# Reading a minibinder interface on a Bacillales immunity protein

A tryptophan sits on a strand of the target, immunity protein 50 of a polymorphic toxin system from Bacillales, in a site it shares with methionines, histidines and acidic residues. The candidates below are variants of an 80-residue minibinder for that site. None has been made or tested, so every structure and outcome is a prediction.

Target sequence: MRPSSQALIEQIGTDYIDAKLKGFSYDHASHFVQIRYGDSNNNENDKVIIFRDCFSVSINTWLEGMNGTVPRKPDEMDFFFHEITIEDIEINGVQLYKCSMIIPMMDCHITCVTIENC

Starting binder: HLVRVREPLPPLRNAKAAFEQIMLFQGEPDELETLPDGGSRRVYRFEVLPRRYLVLVGIVSPDGEVLDVYSYFDNYVPVQ

This is the structural model for those sequences.
């Protein structure tokens, strides 16, 4: 049974709010994205979201708007989740999810067939 | 003609840390108000989707310490 976007958001819960992004991976051969997040202070309760059969993946760090001190390395930045939304969409008869994640100073948008909480 | 629809976000425990990074890397805020005590109210806006903005508002002490942060989404929706 294909879960609704509402059911997926309920399964994810609110533990992502203010959590630190700890990992983001994309495998083009398998069209798979994995995102890991959790408490800044320990890794014991990290959560993973898996996006399968991704048609579109975008990740945008807000570098072009940085008019202050430019980081010398990306690891000088931390990213903390503010919002995850999931939309049910249909394109040419294909049922998809559109997931948007706002993780200042970045955003991520994924269109995929399946979303799994681990 | 578009109407602004504002959605507040729940309280964020790491909001000060995120705002400090924004001040450091983004630099000049989109809006700046000097407060009577010499501190400031700083507003940063980020377009995260078409017509949808994440807005962060920080209250900063005269010494540069972030005292409070709140955030919301502003959505611009066509009027029927």
């Amino acid at each position: 049974m294909r879960p609704s976007s509402q059911a997926l958001i309920e399964q994810i819960g609110t533990d992502y709010i203010d959590a630190k992004l700890k990992g983001f991976s994309y495998d083009h051969a398998s069209h798979f994205v994995q995102i890991r997040y959790g408490d800044s202070n320990n890794n014991e309760n990290d959560k993973v979201i898996i996006f399968r059969d991704c048609f579109s993946v975008s990740i945008n760090t807000w570098l072009e708007g940085m008019n202050g001190t430019v980081p010398r390395k990306p690891d000088e930045m931390d990213f903390f989740f503010h919002e995850i939304t999931i939309e049910d969409i249909e394109i040419n008869g294909v049922q998809l999810y559109k997931c948007s994640m706002i993780i200042p100073m970045m955003d991520c948008h994924i269109t995929c067939v399946t979303i799994e909480n681990c | 003609h578009l109407v602004r629809v504002r959605e507040p976000l729940p309280p964020l425990r790491n909001a000060k840390a995120a705002f400090e990074q924004i001040m450091l890397f983004q630099g000049e805020p989109d809006e700046l108000e000097t407060l009577p005590d010499g501190g400031s109210r700083r507003v940063y806006r980020f377009e995260v989707l078409p017509r949808r903005y994440l807005v962060l508002v920080g209250i900063v002490s005269p010494d540069g310490e972030v005292l409070d942060v709140y955030s919301y989404f502003d959505n611009y929706v066509p009027v029927q």

Each candidate is built from and compared with the parent sequence, the best design so far. Substitutions always belong to the binder.

## Helix 1 and the binder's loops

Q: Binder L24, in helix 1, rests against target T69, and their backbones share a hydrogen bond. What does L24->R do?

A: Predicted affinity is about the same, and the parent sequence stays. R24 loses the packing but keeps the backbone bond, which suggests that the leucine side chain adds little.

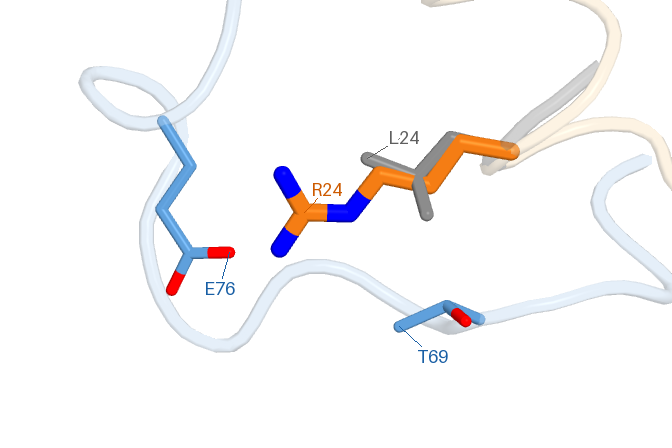
L24->R beside target T69 and E76, with the old side chain gray, the new one orange and target residues blue. In every panel, a dashed line is a polar contact in that particular model; some don't hold up in repeat predictions, and the text doesn't count them.

Q: Binder loop residue L49 lies against target H109. What if it changes along with L24, in L24->R/L49->Q?

A: The candidate ranks about level and is set aside. R24 now forms a salt bridge with target E76, while Q49 only grazes target T85. Gains and losses may cancel, or both may be small.

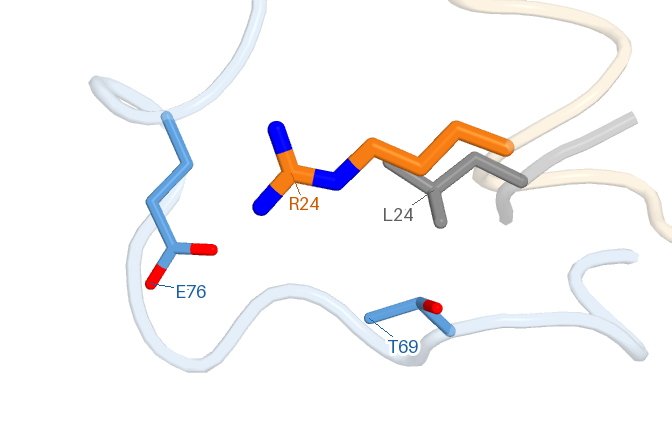
L24->R with target T69 and E76.

Q: In helix 1, binder Q21 leans on target D78 and hydrogen-bonds to its backbone. How does Q21->R fare?

A: Predicted affinity decreases, so Q21 stays. The modelled placement is too uncertain to show new contacts. Possibly the longer arginine cannot reproduce glutamine's bond, despite having a charge that complements aspartate.

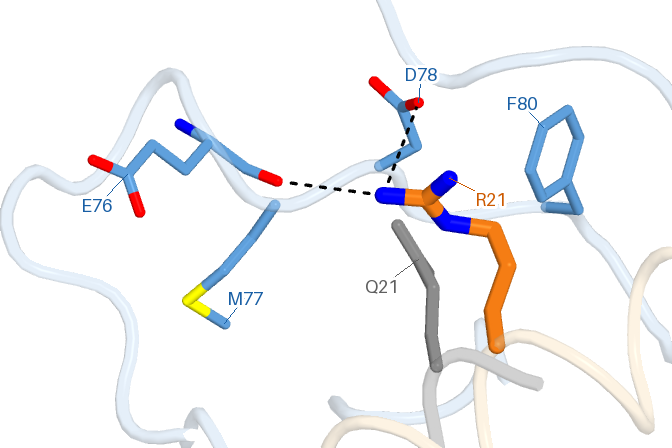
Q21->R with target E76, M77, D78 and F80.

Q: Binder loop residue P11 has no lasting target contact, while Q26 in helix 1 hydrogen-bonds to the backbone of target G65, N67 and G68. What follows from P11->E/Q26->S?

A: The ranking hardly moves, and neither substitution is kept. E11 finds no stable partner, and S26 retains only the backbone bond to target N67. The glutamine side chain's bond to G65 therefore seems dispensable.

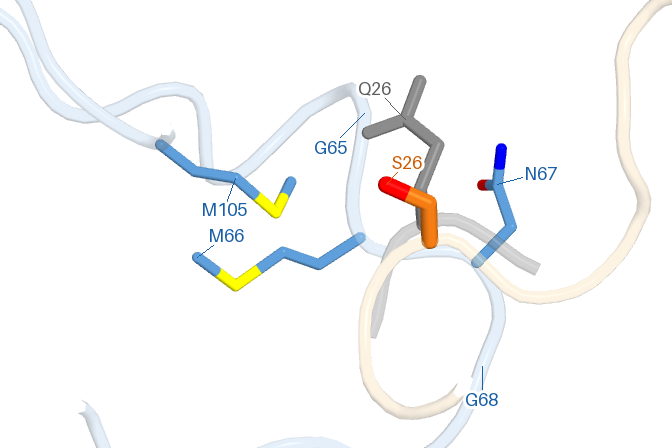
Q26->S with target G65, M66, N67, G68 and M105.

## Strand 3 and the amino terminus

Q: Binder R45, on strand 3, makes no consistent contact with the target. What does reversing its charge with R45->E do?

A: Predicted affinity holds steady, and the parent sequence stands. E45 also lacks a partner, probably leaving the charge too remote to matter.

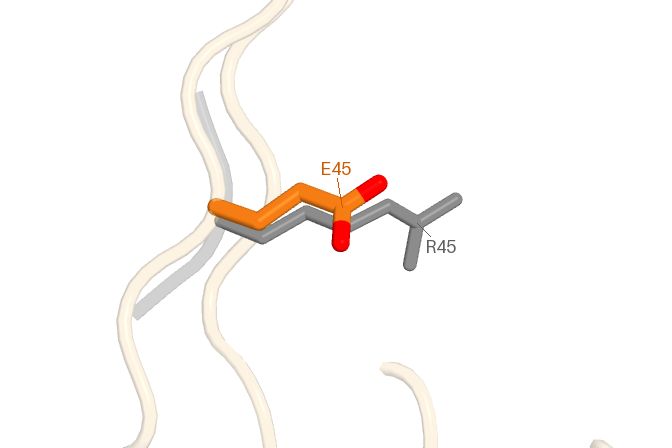
R45->E, with no target residue near enough to draw.

Q: Binder H1 begins the chain in a loop, without a regular target contact. Does H1->Q matter?

A: This candidate ranks alongside its parent and is not retained. Q1 does not engage the target either. Binder P10 gains a contact with target I17, to no evident benefit.

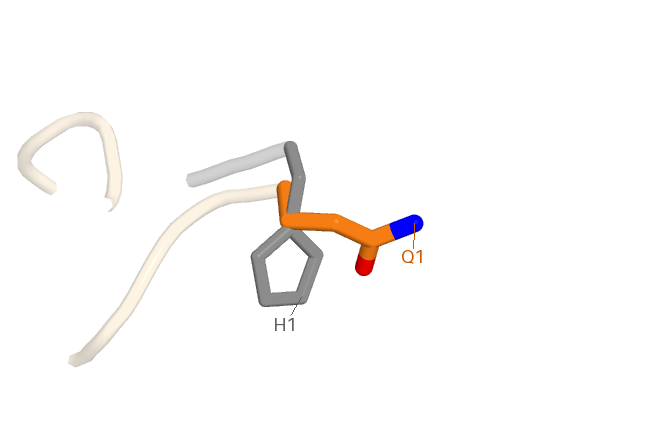
H1->Q, with no target residue within drawing range.

Q: On strand 3, binder F46 meets the target's tryptophan, W62. What happens with F46->M?

A: The candidate is expected to bind about as well, so F46 remains. M46 still touches target W62, suggesting that a flexible nonpolar chain can stand in for the aromatic ring.

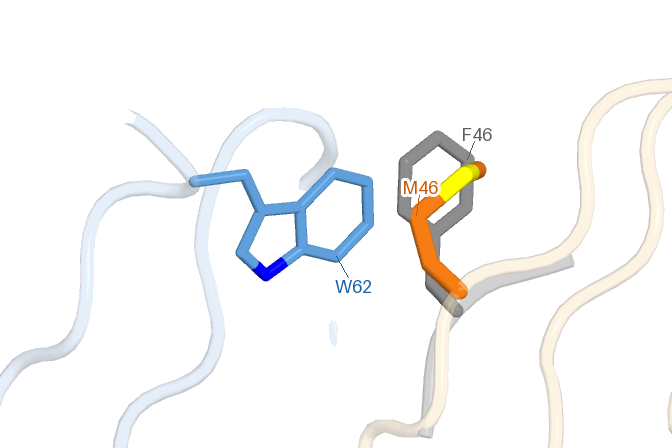
F46->M beside target W62.

## Around the target's tryptophan and the loop beyond it

Q: Binder Q26 bonds to the target loop at G65, N67 and G68. Binder loop residue V48 touches target W62 and I102, and its backbone bonds to H109. What comes of Q26->H/V48->P?

A: Predicted affinity increases, and this becomes the parent sequence. H26 bonds to the backbone of target G65 and lies against G65 and M66. P48 nestles against target W62, I102 and D107. Proline may stiffen the loop in a suitable shape, but the paired substitutions cannot be credited separately.

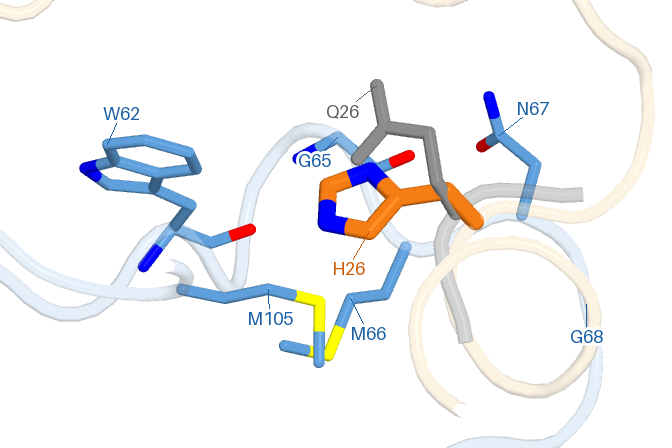
Q26->H with target W62, G65, M66, N67, G68 and M105.

Q: With binder P48 touching target W62, I102 and D107, what does P48->L do?

A: The candidate ranks far lower, and proline stays. L48 keeps only the contact with target I102. Valine and proline are both more compact, so leucine may fit poorly or alter the loop's shape.

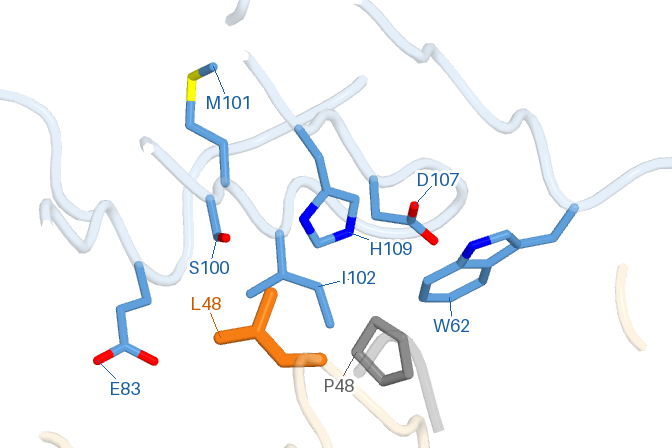
P48->L among target residues including W62, I102, D107 and H109.

Q: Binder F25, in helix 1, sits among target M66, V70, P71, M77 and M105. How does F25->R compare?

A: It is expected to be a weaker binder and is dropped. R25 adds hydrogen bonds to the backbone of target T69 and E76 but loses V70 and M77. Those bonds probably fail to repay the cost of placing a charge in a nonpolar pocket.

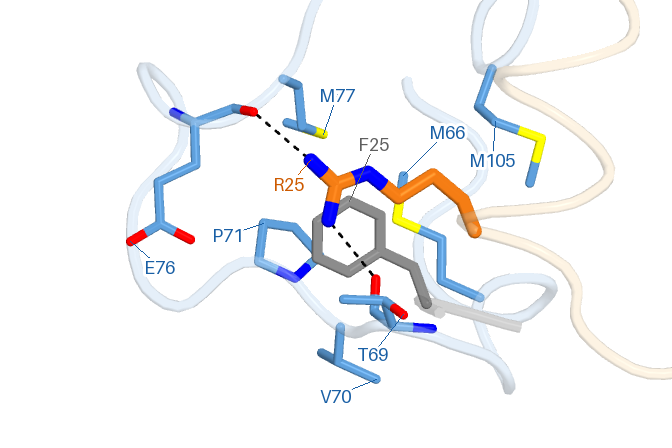
F25->R with target M66, T69, V70, P71, E76, M77 and M105.

## Helix 1 against target D78, F80 and H82

Q: Binder A17, in helix 1, has no persistent target contact. What is the effect of A17->R?

A: The candidate ranks higher, and R17 is carried forward. It forms a salt bridge with target D78 and lies against F80. Arginine's length likely lets it reach partners that alanine cannot.

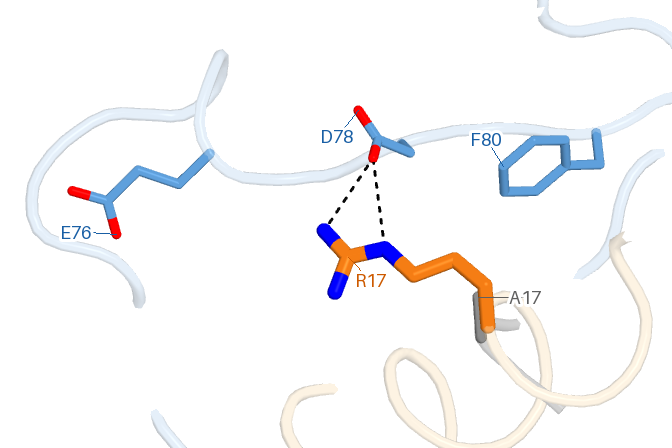
A17->R with target E76, D78 and F80.

Q: Next along the helix, binder A18 touches target F80. What does A18->E do?

A: Predicted affinity increases, so E18 joins the parent sequence. It contacts target F80, H82 and P104 and hydrogen-bonds to H82. Glutamate seems to suit this mixed surface, offering a carbon stem for packing and a polar tip for the histidine.

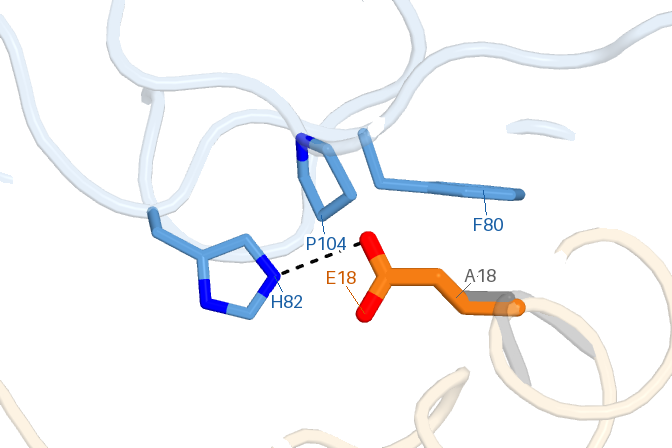
A18->E with target F80, H82 and P104.

Q: Binder Q21 bonds to the backbone of target D78, and its helix neighbor I22 covers target P104 and M105. Where does Q21->D/I22->R rank?

A: It falls far below the parent and is discarded. Neither new residue can be placed reliably, so contacts offer no explanation. Aspartate might repel target D78, and arginine might be ill suited to the nonpolar patch.

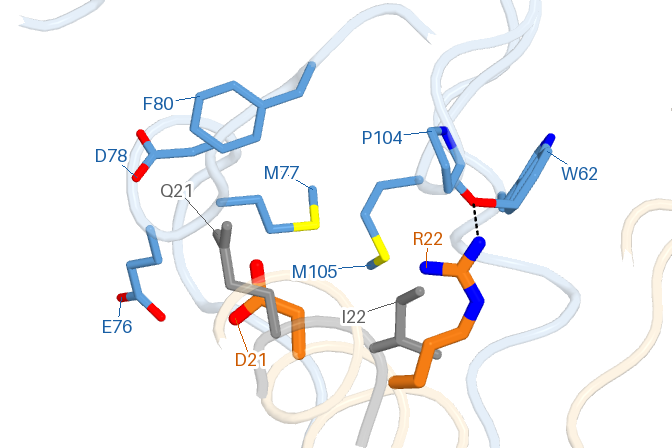
Q21->D/I22->R with target residues including D78, F80, P104 and M105.

## The target's strands and their borders

Q: Binder L49 now rests on target T85 and I102, while F73, on binder strand 5, meets target E83 and I102. What results from L49->H/F73->L?

A: Predicted affinity decreases, and the parent is unchanged. H49 touches and hydrogen-bonds to target S100, but L73 scarcely reaches E83 and I102. Reduced coverage of I102 is a plausible cause, though either substitution could be responsible.

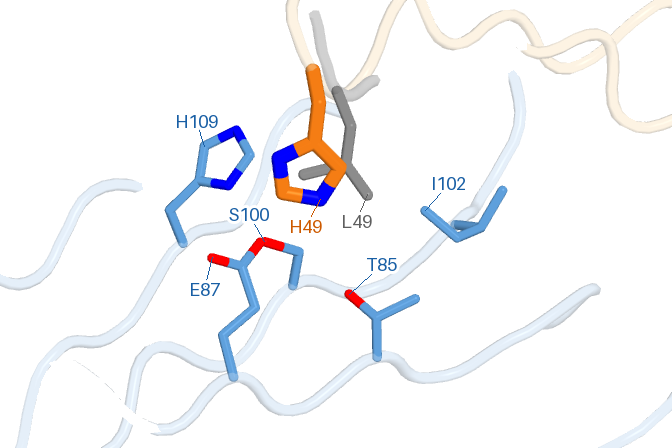
L49->H with target T85, E87, S100, I102 and H109.

Q: Binder E18 engages target F80, H82 and P104, and binder L49 contacts target T85 and I102. What about E18->A/L49->N?

A: A much weaker binder is expected, and neither change is kept. A18 loses the bond to target H82 and merely brushes F80, while N49 skims target S100, I102 and H109. The earlier comparison at position 18 suggests that losing glutamate contributes, but asparagine's share is unknown.

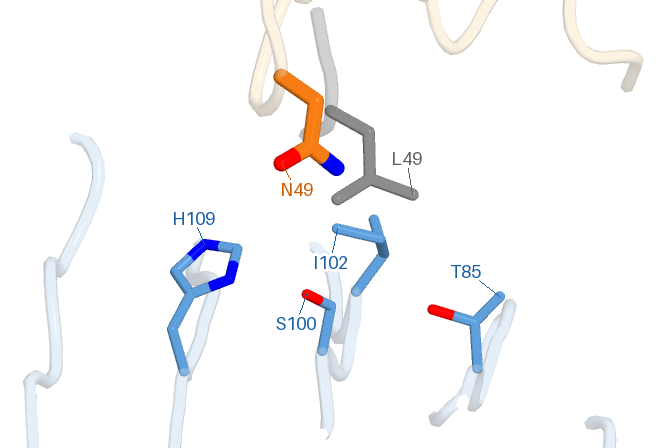
L49->N with target T85, S100, I102 and H109.

Q: Binder loop residue L9 lightly touches target H82. Binder H26 lies against target M66 and M105, with backbone bonds to N67 and G68. How does L9->K/H26->Q fare?

A: It ranks higher and becomes the parent sequence. K9 rests against target H82 and hydrogen-bonds to it, while Q26 keeps the contacts that histidine made. This points toward the lysine, although no candidate tests it alone.

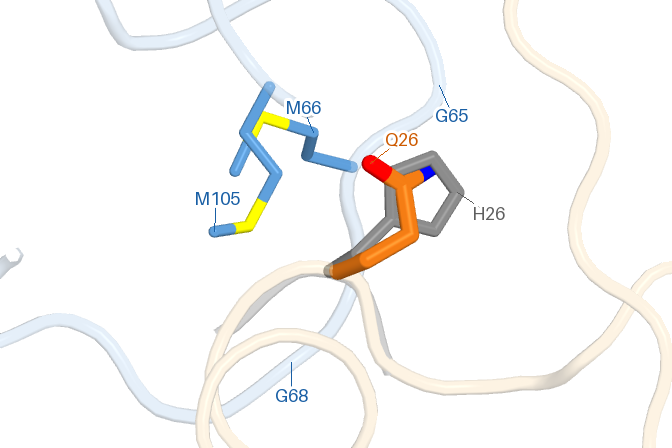
H26->Q with target G65, M66, G68 and M105.

## The whole interface

That last candidate is the best overall. It differs from the start by L9->K/A17->R/A18->E/V48->P and ranks far higher, with a confidently predicted interface.

Final binder: HLVRVREPKPPLRNAKREFEQIMLFQGEPDELETLPDGGSRRVYRFEPLPRRYLVLVGIVSPDGEVLDVYSYFDNYVPVQ

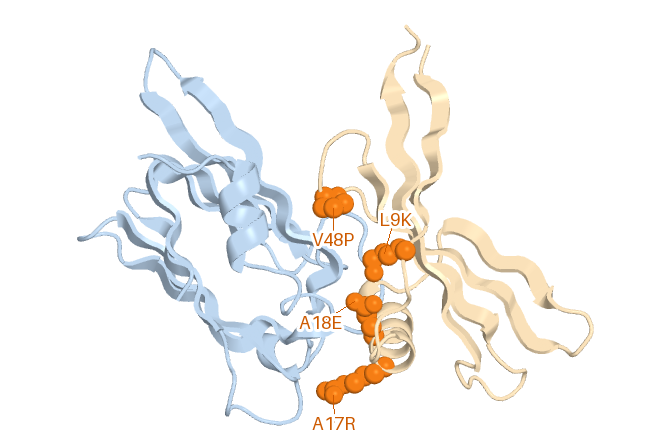
The final complex, with the target pale blue, the binder pale orange and side chains that differ from the start as orange spheres.

The predictions favor a binder that covers the target's nonpolar patches with well-fitting side chains. Binder F25 sits against target P71 and M77, binder I22 and F46 against target P104 and M105, and binder P48, L49, L54 and F73 around target I102. Position 48 appears to need a compact residue, whereas position 46 also accepts methionine.

Around that packing, the predictions favor polar side chains long enough to reach specific partners: arginine at binder position 17 for target D78, glutamine at 21 for the D78 backbone, and glutamate at 18, probably with lysine at 9, for target H82. Binder positions 24 and 26, which bond through their backbones, are more tolerant. The changes to avoid are arginine at 21 or 25, leucine at 48, charges at 21 and 22 together, and paired substitutions that loosen the packing around target I102.